# Fitting a helical minibinder to an aromatic surface

How can a small protein cover a patch of aromatic rings without burying the polar and charged groups around them? That is the problem posed by this site on an archaeal DUF192 domain-containing protein.

Target sequence: MKITKNNKLIADKVCDCKSWKSFFGLRFRAGFKPFNAFLIHMLPDSVLDSFFVHFNFTAVWLTAQGKVLKVEKCTPNHFYAQVKSQNLVLELPANNKAGIKIGDTLFFQTAK

Starting binder: DDEDEEEMLDIIRALAEDGDREALEQLLAILRRYIRLAEKSDSEDSREMREVLERIEQEVERYLSQ

Backbone model:
């Protein structure tokens, strides 16, 4: 899976975490590899947390259509409050240079 | 897929072998929260999530009862 903003590549090795994979996400990992982003499909009424995540990361809350609702730098062992209309959370390396801001629209496409 | 689920079970086994009871209890609490959230939805993804997480929950409970 690839993610773009204004035809600029954000990530090209995205883990599309649906169903039970959305529970695990970054948990128990040493880092993002072999992926460079994780797309978490949020359950209704769920909150993002970083328990069992052992490194900092950037979280981007999205609508189902890919509109950016919130961007936050996350650290291990925290809960992060819901935002209205959240559906997806994109997790990026803490040192990403993507420049994603509230109001941006991200595009998702399947690799091949 | 099957490889990812097996990898998660290996992680649980490793925590149990280390005797890290606190980590297993914390994991159990988070698993139960997500199972309850998934029960609120009738989607196929939510049903699959419940089934897989319930299997993982049972394994964690088994280790904690030993």

The target presents W20, K21, F23 and F24 on a helical surface. Its loops supply F28, F51, F52, F79 and L43, along with polar residues such as S19, R27 and D49. The binder has 66 residues and three helices.

Nothing here is measured: a model predicts every structure and every effect on binding. Each mutant is built from the current lead, initially the starting binder, and compared with it. Swaps always refer to binder positions.

## The edges of the aromatic patch

The first mutant has I to Y at position 30 and E to D at position 48. Binder I30 touches target F23, F51 and F52, while E48 hydrogen-bonds to target S19 and leans on W20. Is it predicted to bind more or less avidly than the current lead?

Less avidly. Y30 loses target F52, and D48 keeps the hydrogen bond but loses target W20. Tyrosine may fit poorly among the rings, though either swap could be responsible.

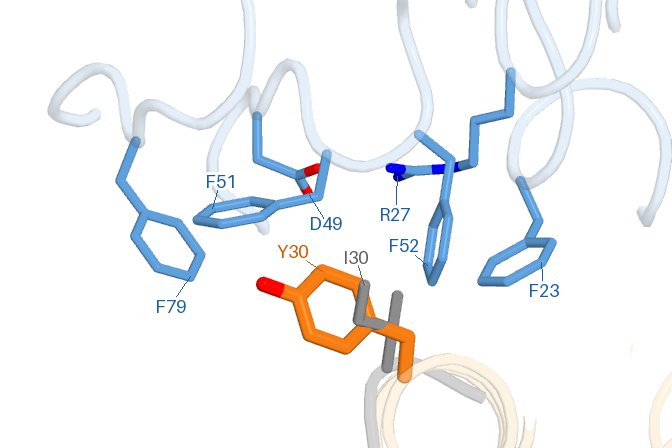
I to Y at position 30 near target F23, F51 and F52, with the old side chain gray, the new one orange and target residues blue. The close-ups each come from a single predicted structure, whose polar contacts are dashed; the text follows the consensus of the predictions, so the two can differ.

Binder E5 rests against target W20, and binder D45 makes a backbone hydrogen bond with target S19. Are E to D at position 5 and D to T at position 45 helpful or harmful?

Harmful, the model says. Neither new residue holds a steady contact, and binder D4 loses its salt bridge to target K21. Aspartate may be too short at 5, and threonine may disturb the start of helix 3.

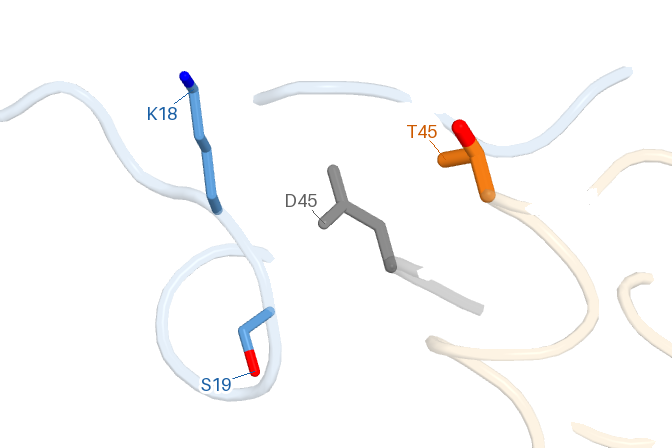
D to T at position 45, beside target K18 and S19.

Next come Y to R at position 34, A to M at position 38 and D to Q at position 45. Binder Y34 touches target F23 and hydrogen-bonds to D49; binder A38 grazes target L43, and binder D45 meets target S19. How does this mutant stack up against the current lead?

Behind it in predicted binding. R34 loses the hydrogen bond and sits near target R27, where like charges probably repel. M38 gains nothing, and helix 3 loses its hydrogen bonds to target S19.

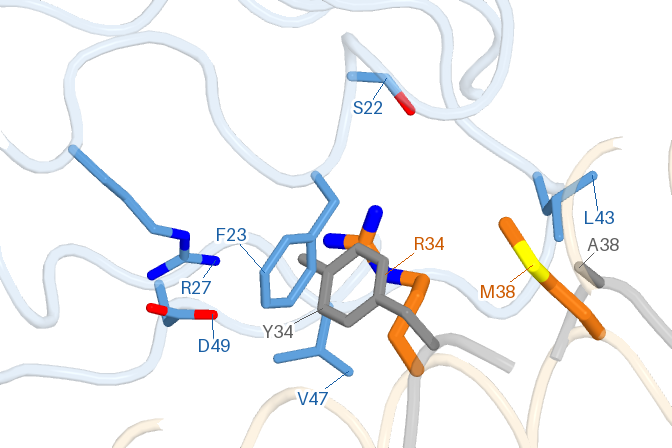
Y to R at position 34 and A to M at position 38, with target F23, R27, L43 and D49.

Take D to M at position 4, Q to H at position 26 and I to V at position 56. Binder D4 touches target W20 and pairs with K21, Q26 touches target F52, and I56 touches target F24. Is the binder expected to attach better afterward?

No, about as before. M4 trades the salt bridge for contact with target F24, H26 adds target F51, and V56 falls out of reach. Gains and losses may cancel.

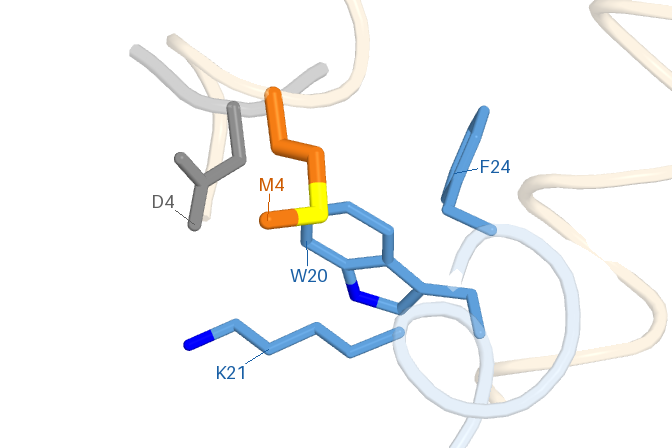
D to M at position 4, beside target W20, K21 and F24.

## Around target F23 and S19

Binder I11 lies against target F28, and L31 against target F23. With I to V at position 11 and L to A at position 31, is binding more or less avid?

Equally avid, by prediction. V11 still reaches target F28, while A31 only brushes target F23. The full bulk of leucine seems unnecessary at 31.

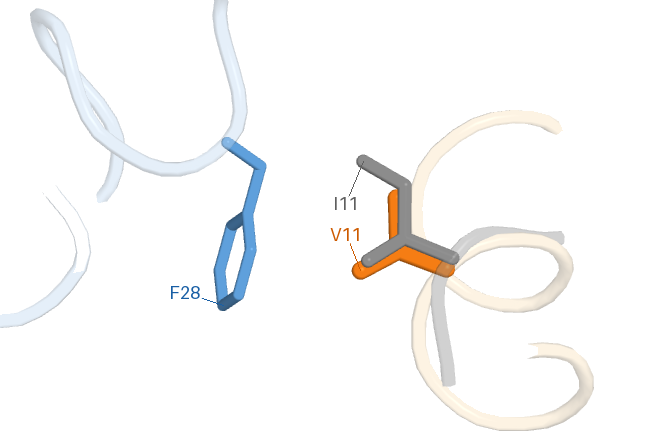
I to V at position 11, next to target F28.

Now consider D to M at position 1, where aspartate pairs with target K21, and L to Y at position 31, beside target F23. Do they help or harm the complex?

They harm it greatly in the model. M1 has no lasting contact. Y31 still touches target F23, but helix 1 contacts shift and binder I56 loses target F24. The large ring may crowd the helices, although the lost salt bridge could also contribute.

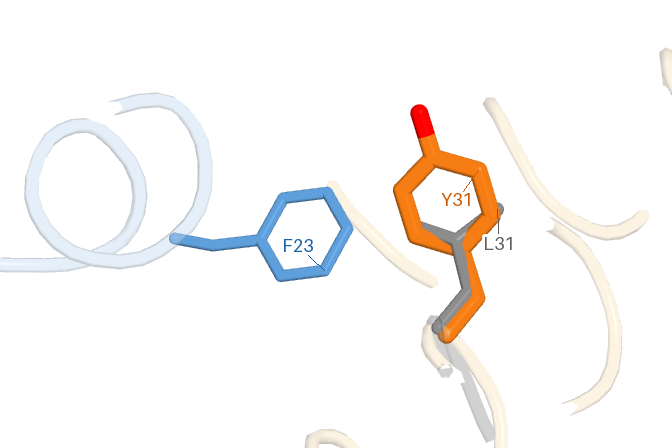
L to Y at position 31, next to target F23.

Binder A38 skims target L43, and E48 engages target S19 and W20. Where do A to P at position 38 and E to P at position 48 leave the mutant relative to the current lead?

Far behind in computed binding. P48 makes no steady contact, and binder D45 and M49 lose their backbone hydrogen bonds with target S19. Proline lacks the amide hydrogen a helix needs, so these swaps probably distort helices 2 and 3.

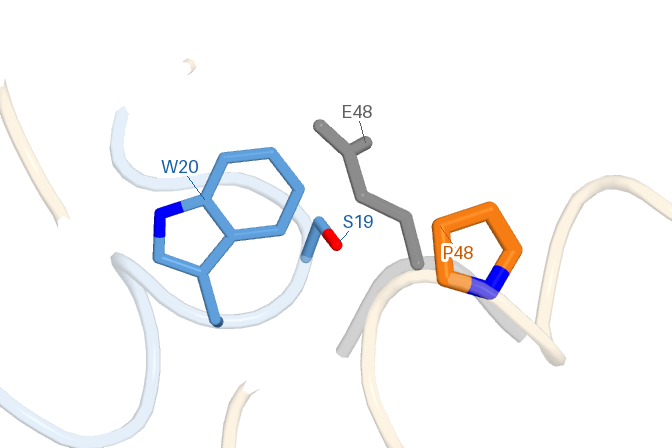
E to P at position 48, near target S19 and W20.

This mutant combines Q to K at position 26, I to L at position 30 and M to F at position 49. Binder Q26 and I30 share target F52, with I30 also on F23 and F51; M49 touches target S19, W20 and L43. Does it attach better?

No, predicted attachment is about the same. K26 and L30 keep the old partners. F49 adds target F23 but loses the backbone hydrogen bond with S19, possibly an even trade.

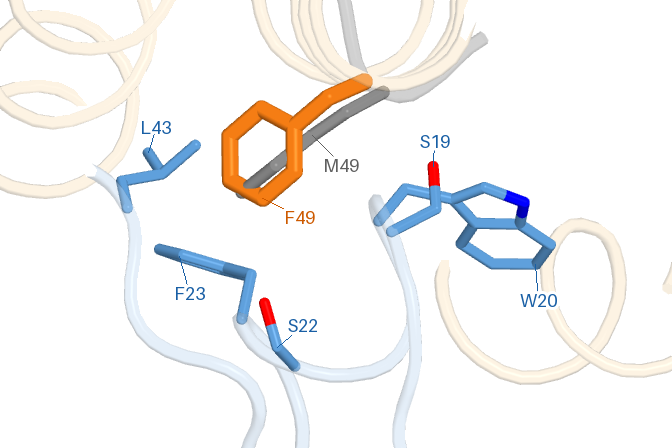
M to F at position 49, among target S19, W20, F23 and L43.

What about I to L at position 30 alone, amid target F23, F51 and F52: more avid or less?

More avid, the model predicts, and this becomes the current lead. L30 touches the same rings, binder Y34 gains a hydrogen bond to the backbone of target V47, and binder D1 loses its salt bridge. Leucine favors helices and branches farther from the backbone, which may seat helix 2 better. The previous mutant's other swaps apparently offset this gain.

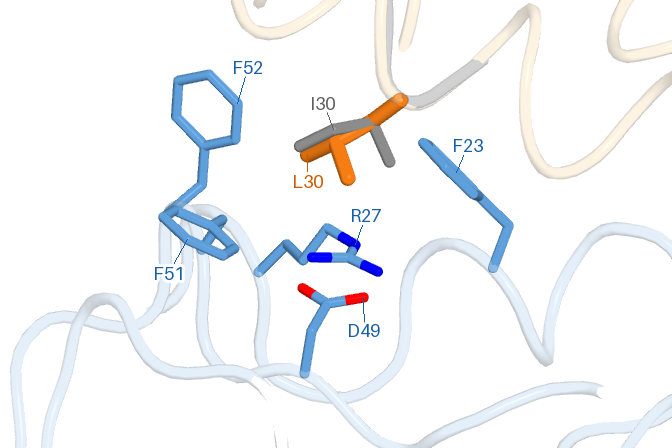
I to L at position 30, with target F23, F51 and F52.

## Where helices 2 and 3 meet the target

Binder Q26 contacts target F52, and V52 contacts target W20. Are Q to M at position 26 and V to I at position 52 good or bad for the complex?

Neither; the prediction is roughly neutral. I52 stays on target W20. M26 reaches target F51 as binder L30 loses it, so the contact may simply change hands.

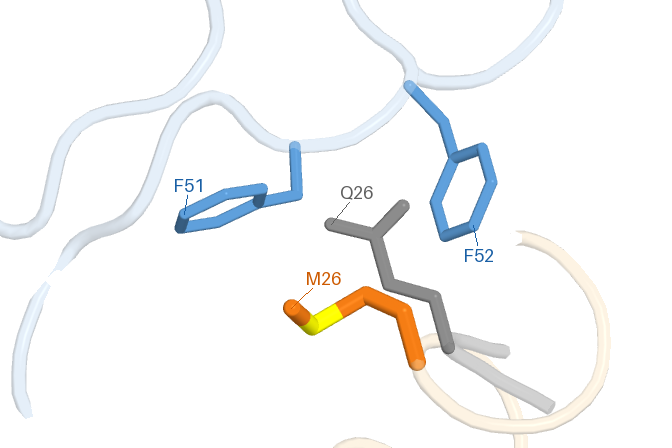
Q to M at position 26, beside target F51 and F52.

Binder K40 has only a glancing contact with target D45. How does K to R at position 40 compare with the current lead?

Roughly level in modelled binding. Arginine keeps the charge and stays just as peripheral, which probably explains the indifference.

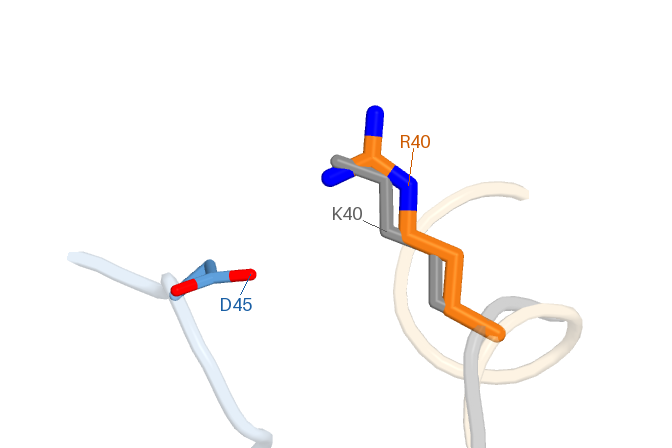
K to R at position 40, near target D45.

Binder D45 sits against target S19, and L53 against target F23. After D to N at position 45 and L to N at position 53, does the binder hold on better?

No, it is predicted to hold far less well. N45 scarcely meets target S19, and N53 loses its target contact. A polar amide is probably a poor substitute for leucine among these rings, though the swap at 45 may share the blame.

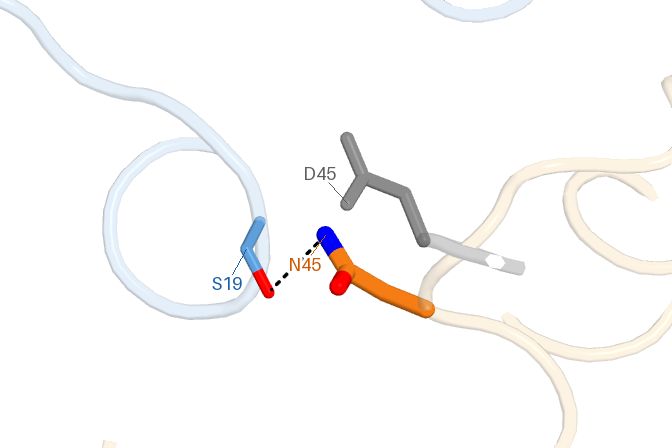
D to N at position 45 near target S19, with the old binder laid onto the new pose.

Try L to F at position 27 and Y to E at position 34. Binder L27 touches target F23, F28 and F52; Y34 touches target F23 and hydrogen-bonds to V47 and D49. Should this mutant bind more or less avidly?

More avidly, by prediction, and both swaps enter the current lead. F27 adds target F24. E34 keeps target F23, adds L43 and trades the old hydrogen bonds for one to S46. Broader ring contact could help, as could negative charge near target R27.

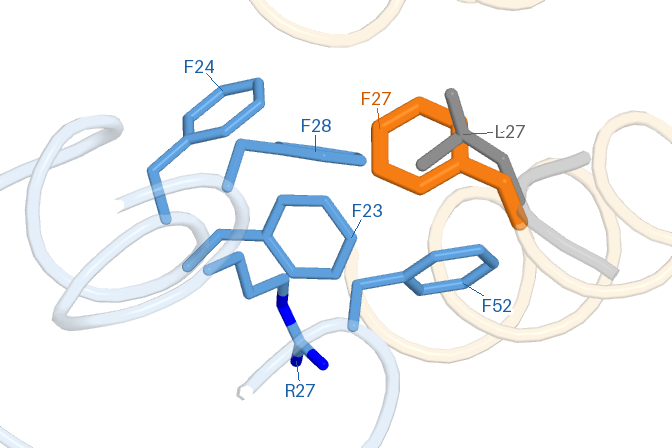
L to F at position 27, among target F23, F24, F28 and F52.

Next are L to M at position 15, F to L at position 27 and M to T at position 49. Binder L15 has no steady partner, F27 lies among the target's phenylalanines, and M49 meets target S19, W20 and L43. Helpful or harmful?

Helpful in the model, and all three carry forward. M15 reaches target F28, L27 gives up target F24, and T49 hydrogen-bonds to the backbone of target S19 and W20. The new contacts plausibly drive the gain, and phenylalanine is evidently not required at 27.

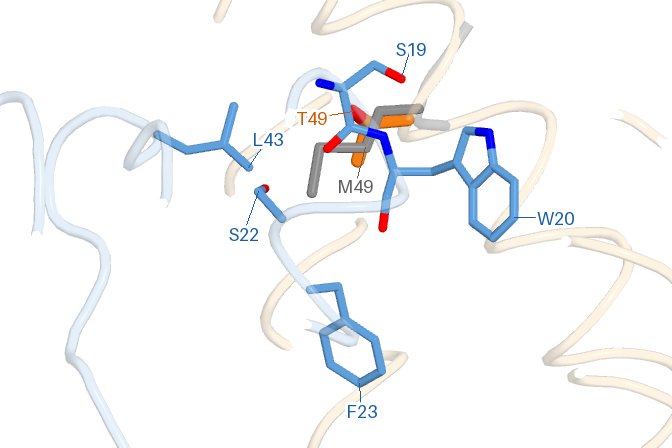
M to T at position 49, near target S19, W20, F23 and L43.

## The rings of target W20, F24 and F28

Binder E48 touches target S19 and W20, hydrogen-bonding to the serine. How does E to K at position 48 measure up?

About level with the current lead in predicted binding. K48 loses the hydrogen bond but touches both residues, suggesting that neither the bond nor the charge matters much.

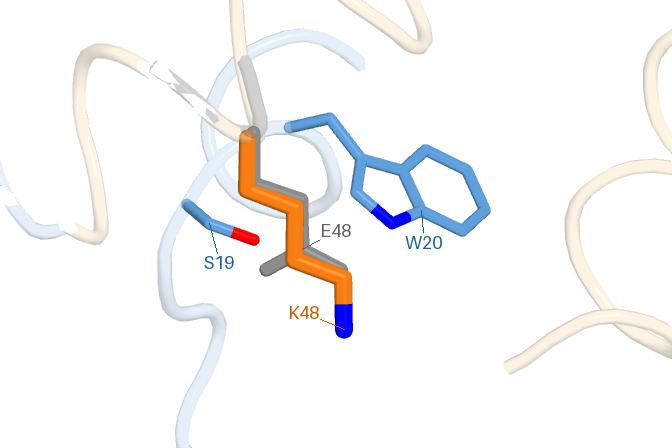
E to K at position 48, beside target S19 and W20.

Binder L27 nestles between target F23, F28 and F52. Does L to R at position 27 improve attachment?

No, computed attachment is far weaker. R27 on the binder loses target F23, and helix 1 sheds contacts too. Burying a charge in this oily hollow is probably costly.

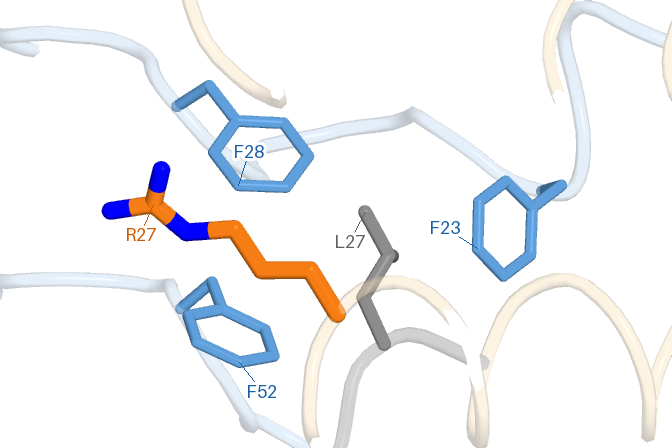
L to R at position 27, among target F23, F28 and F52.

Binder E48 and V52 both touch target W20, and E48 also bonds to target S19. With E to G at position 48 and V to F at position 52, is binding more or less avid?

Equally avid, the model suggests. G48 makes only faint contact, while F52 on the binder rests on target W20. The ring may compensate, or position 48 may simply contribute little.

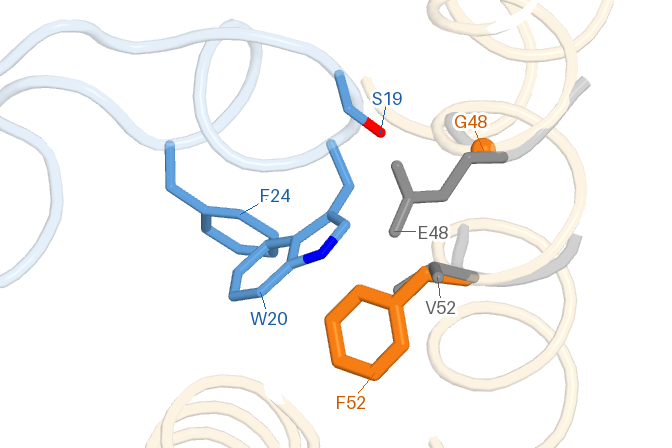
E to G at position 48 and V to F at position 52, with target S19, W20 and F24.

Binder I56 lies against target F24. Is I to R at position 56 a help or a hindrance?

A hindrance, by prediction. R56 finds no steady partner, and binder L27 loses target F28. Valine lost the same target F24 contact in a neutral mutant, so arginine's charge or length is the likelier problem.

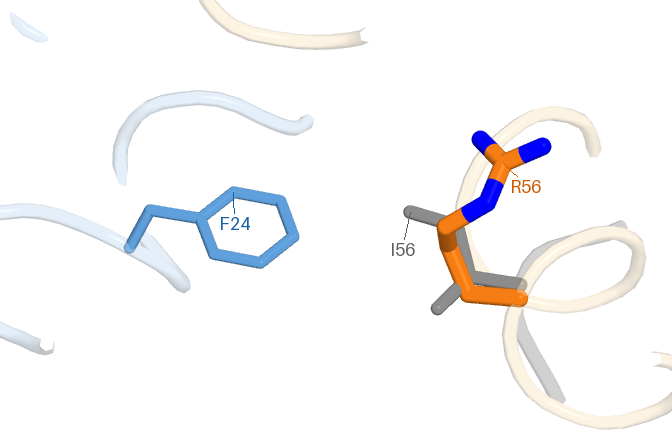
I to R at position 56, near target F24.

Binder D4 touches target W20 and forms a salt bridge with K21, while M8 touches target F24. How do D to A at position 4 and M to V at position 8 stack up against the current lead?

Ahead of it in predicted binding, so both are kept. A4 retains target W20 and V8 retains F24, while binder L30 gains target F51 and L53 gains F24. Smaller side chains may let the helices settle closer, despite losing the salt bridge and the hydrogen bond from binder T49 to target S19.

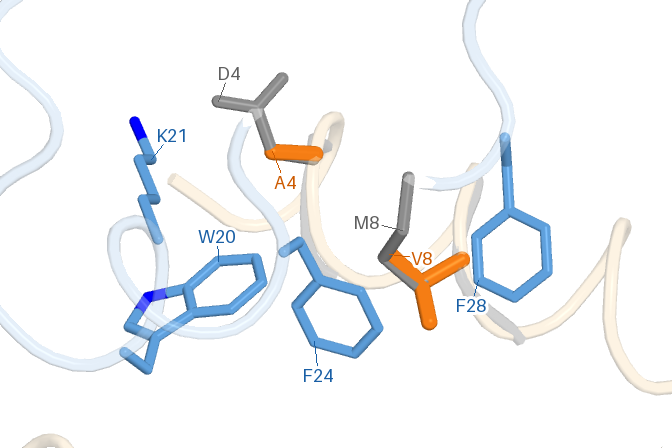
D to A at position 4 and M to V at position 8, with target W20, K21, F24 and F28.

## The whole interface

That mutant is the best overall, with a confidently modelled interface and far better predicted binding than the starting binder. It carries A4, V8, M15, L30, E34 and T49, with position 27 back to leucine.

Final binder: DDEAEEEVLDIIRAMAEDGDREALEQLLALLRREIRLAEKSDSEDSRETREVLERIEQEVERYLSQ

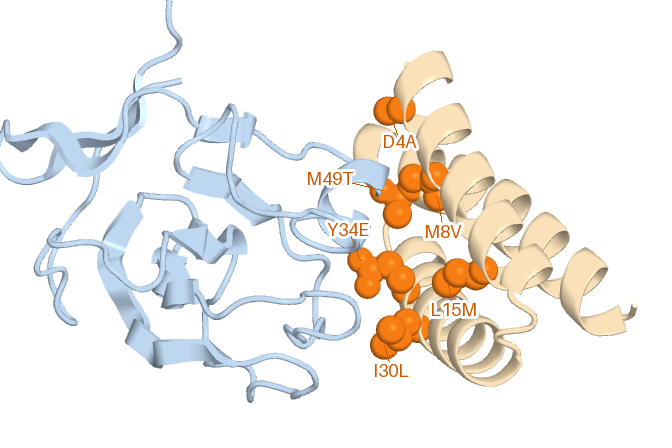
The final complex, with the target pale blue, the binder pale orange and side chains that differ from the start as orange spheres.

The predictions favor a nonpolar face fitted closely to the target's rings. Binder position 27 wants leucine or phenylalanine between target F23, F28 and F52. Position 30 favors leucine, the one gain traced to a single swap. Binder L53 and I56 cover the region around target F24, aided by compact A4 and V8, while I11 and M15 meet target F28.

At the polar edge, the favored designs have E34 near target L43, T49 bonding to the backbone of target W20, and binder D45 beside target S19. Every mutant replacing that aspartate fares worse in the model, though each carries other swaps. Binder positions 26, 40, 48 and 52 appear more tolerant.

The predictions argue most directly against arginine at binder positions 27 and 56. Combined swaps also warn against arginine at 34, asparagine at 53, tyrosine at 30 or 31, and proline within the helices.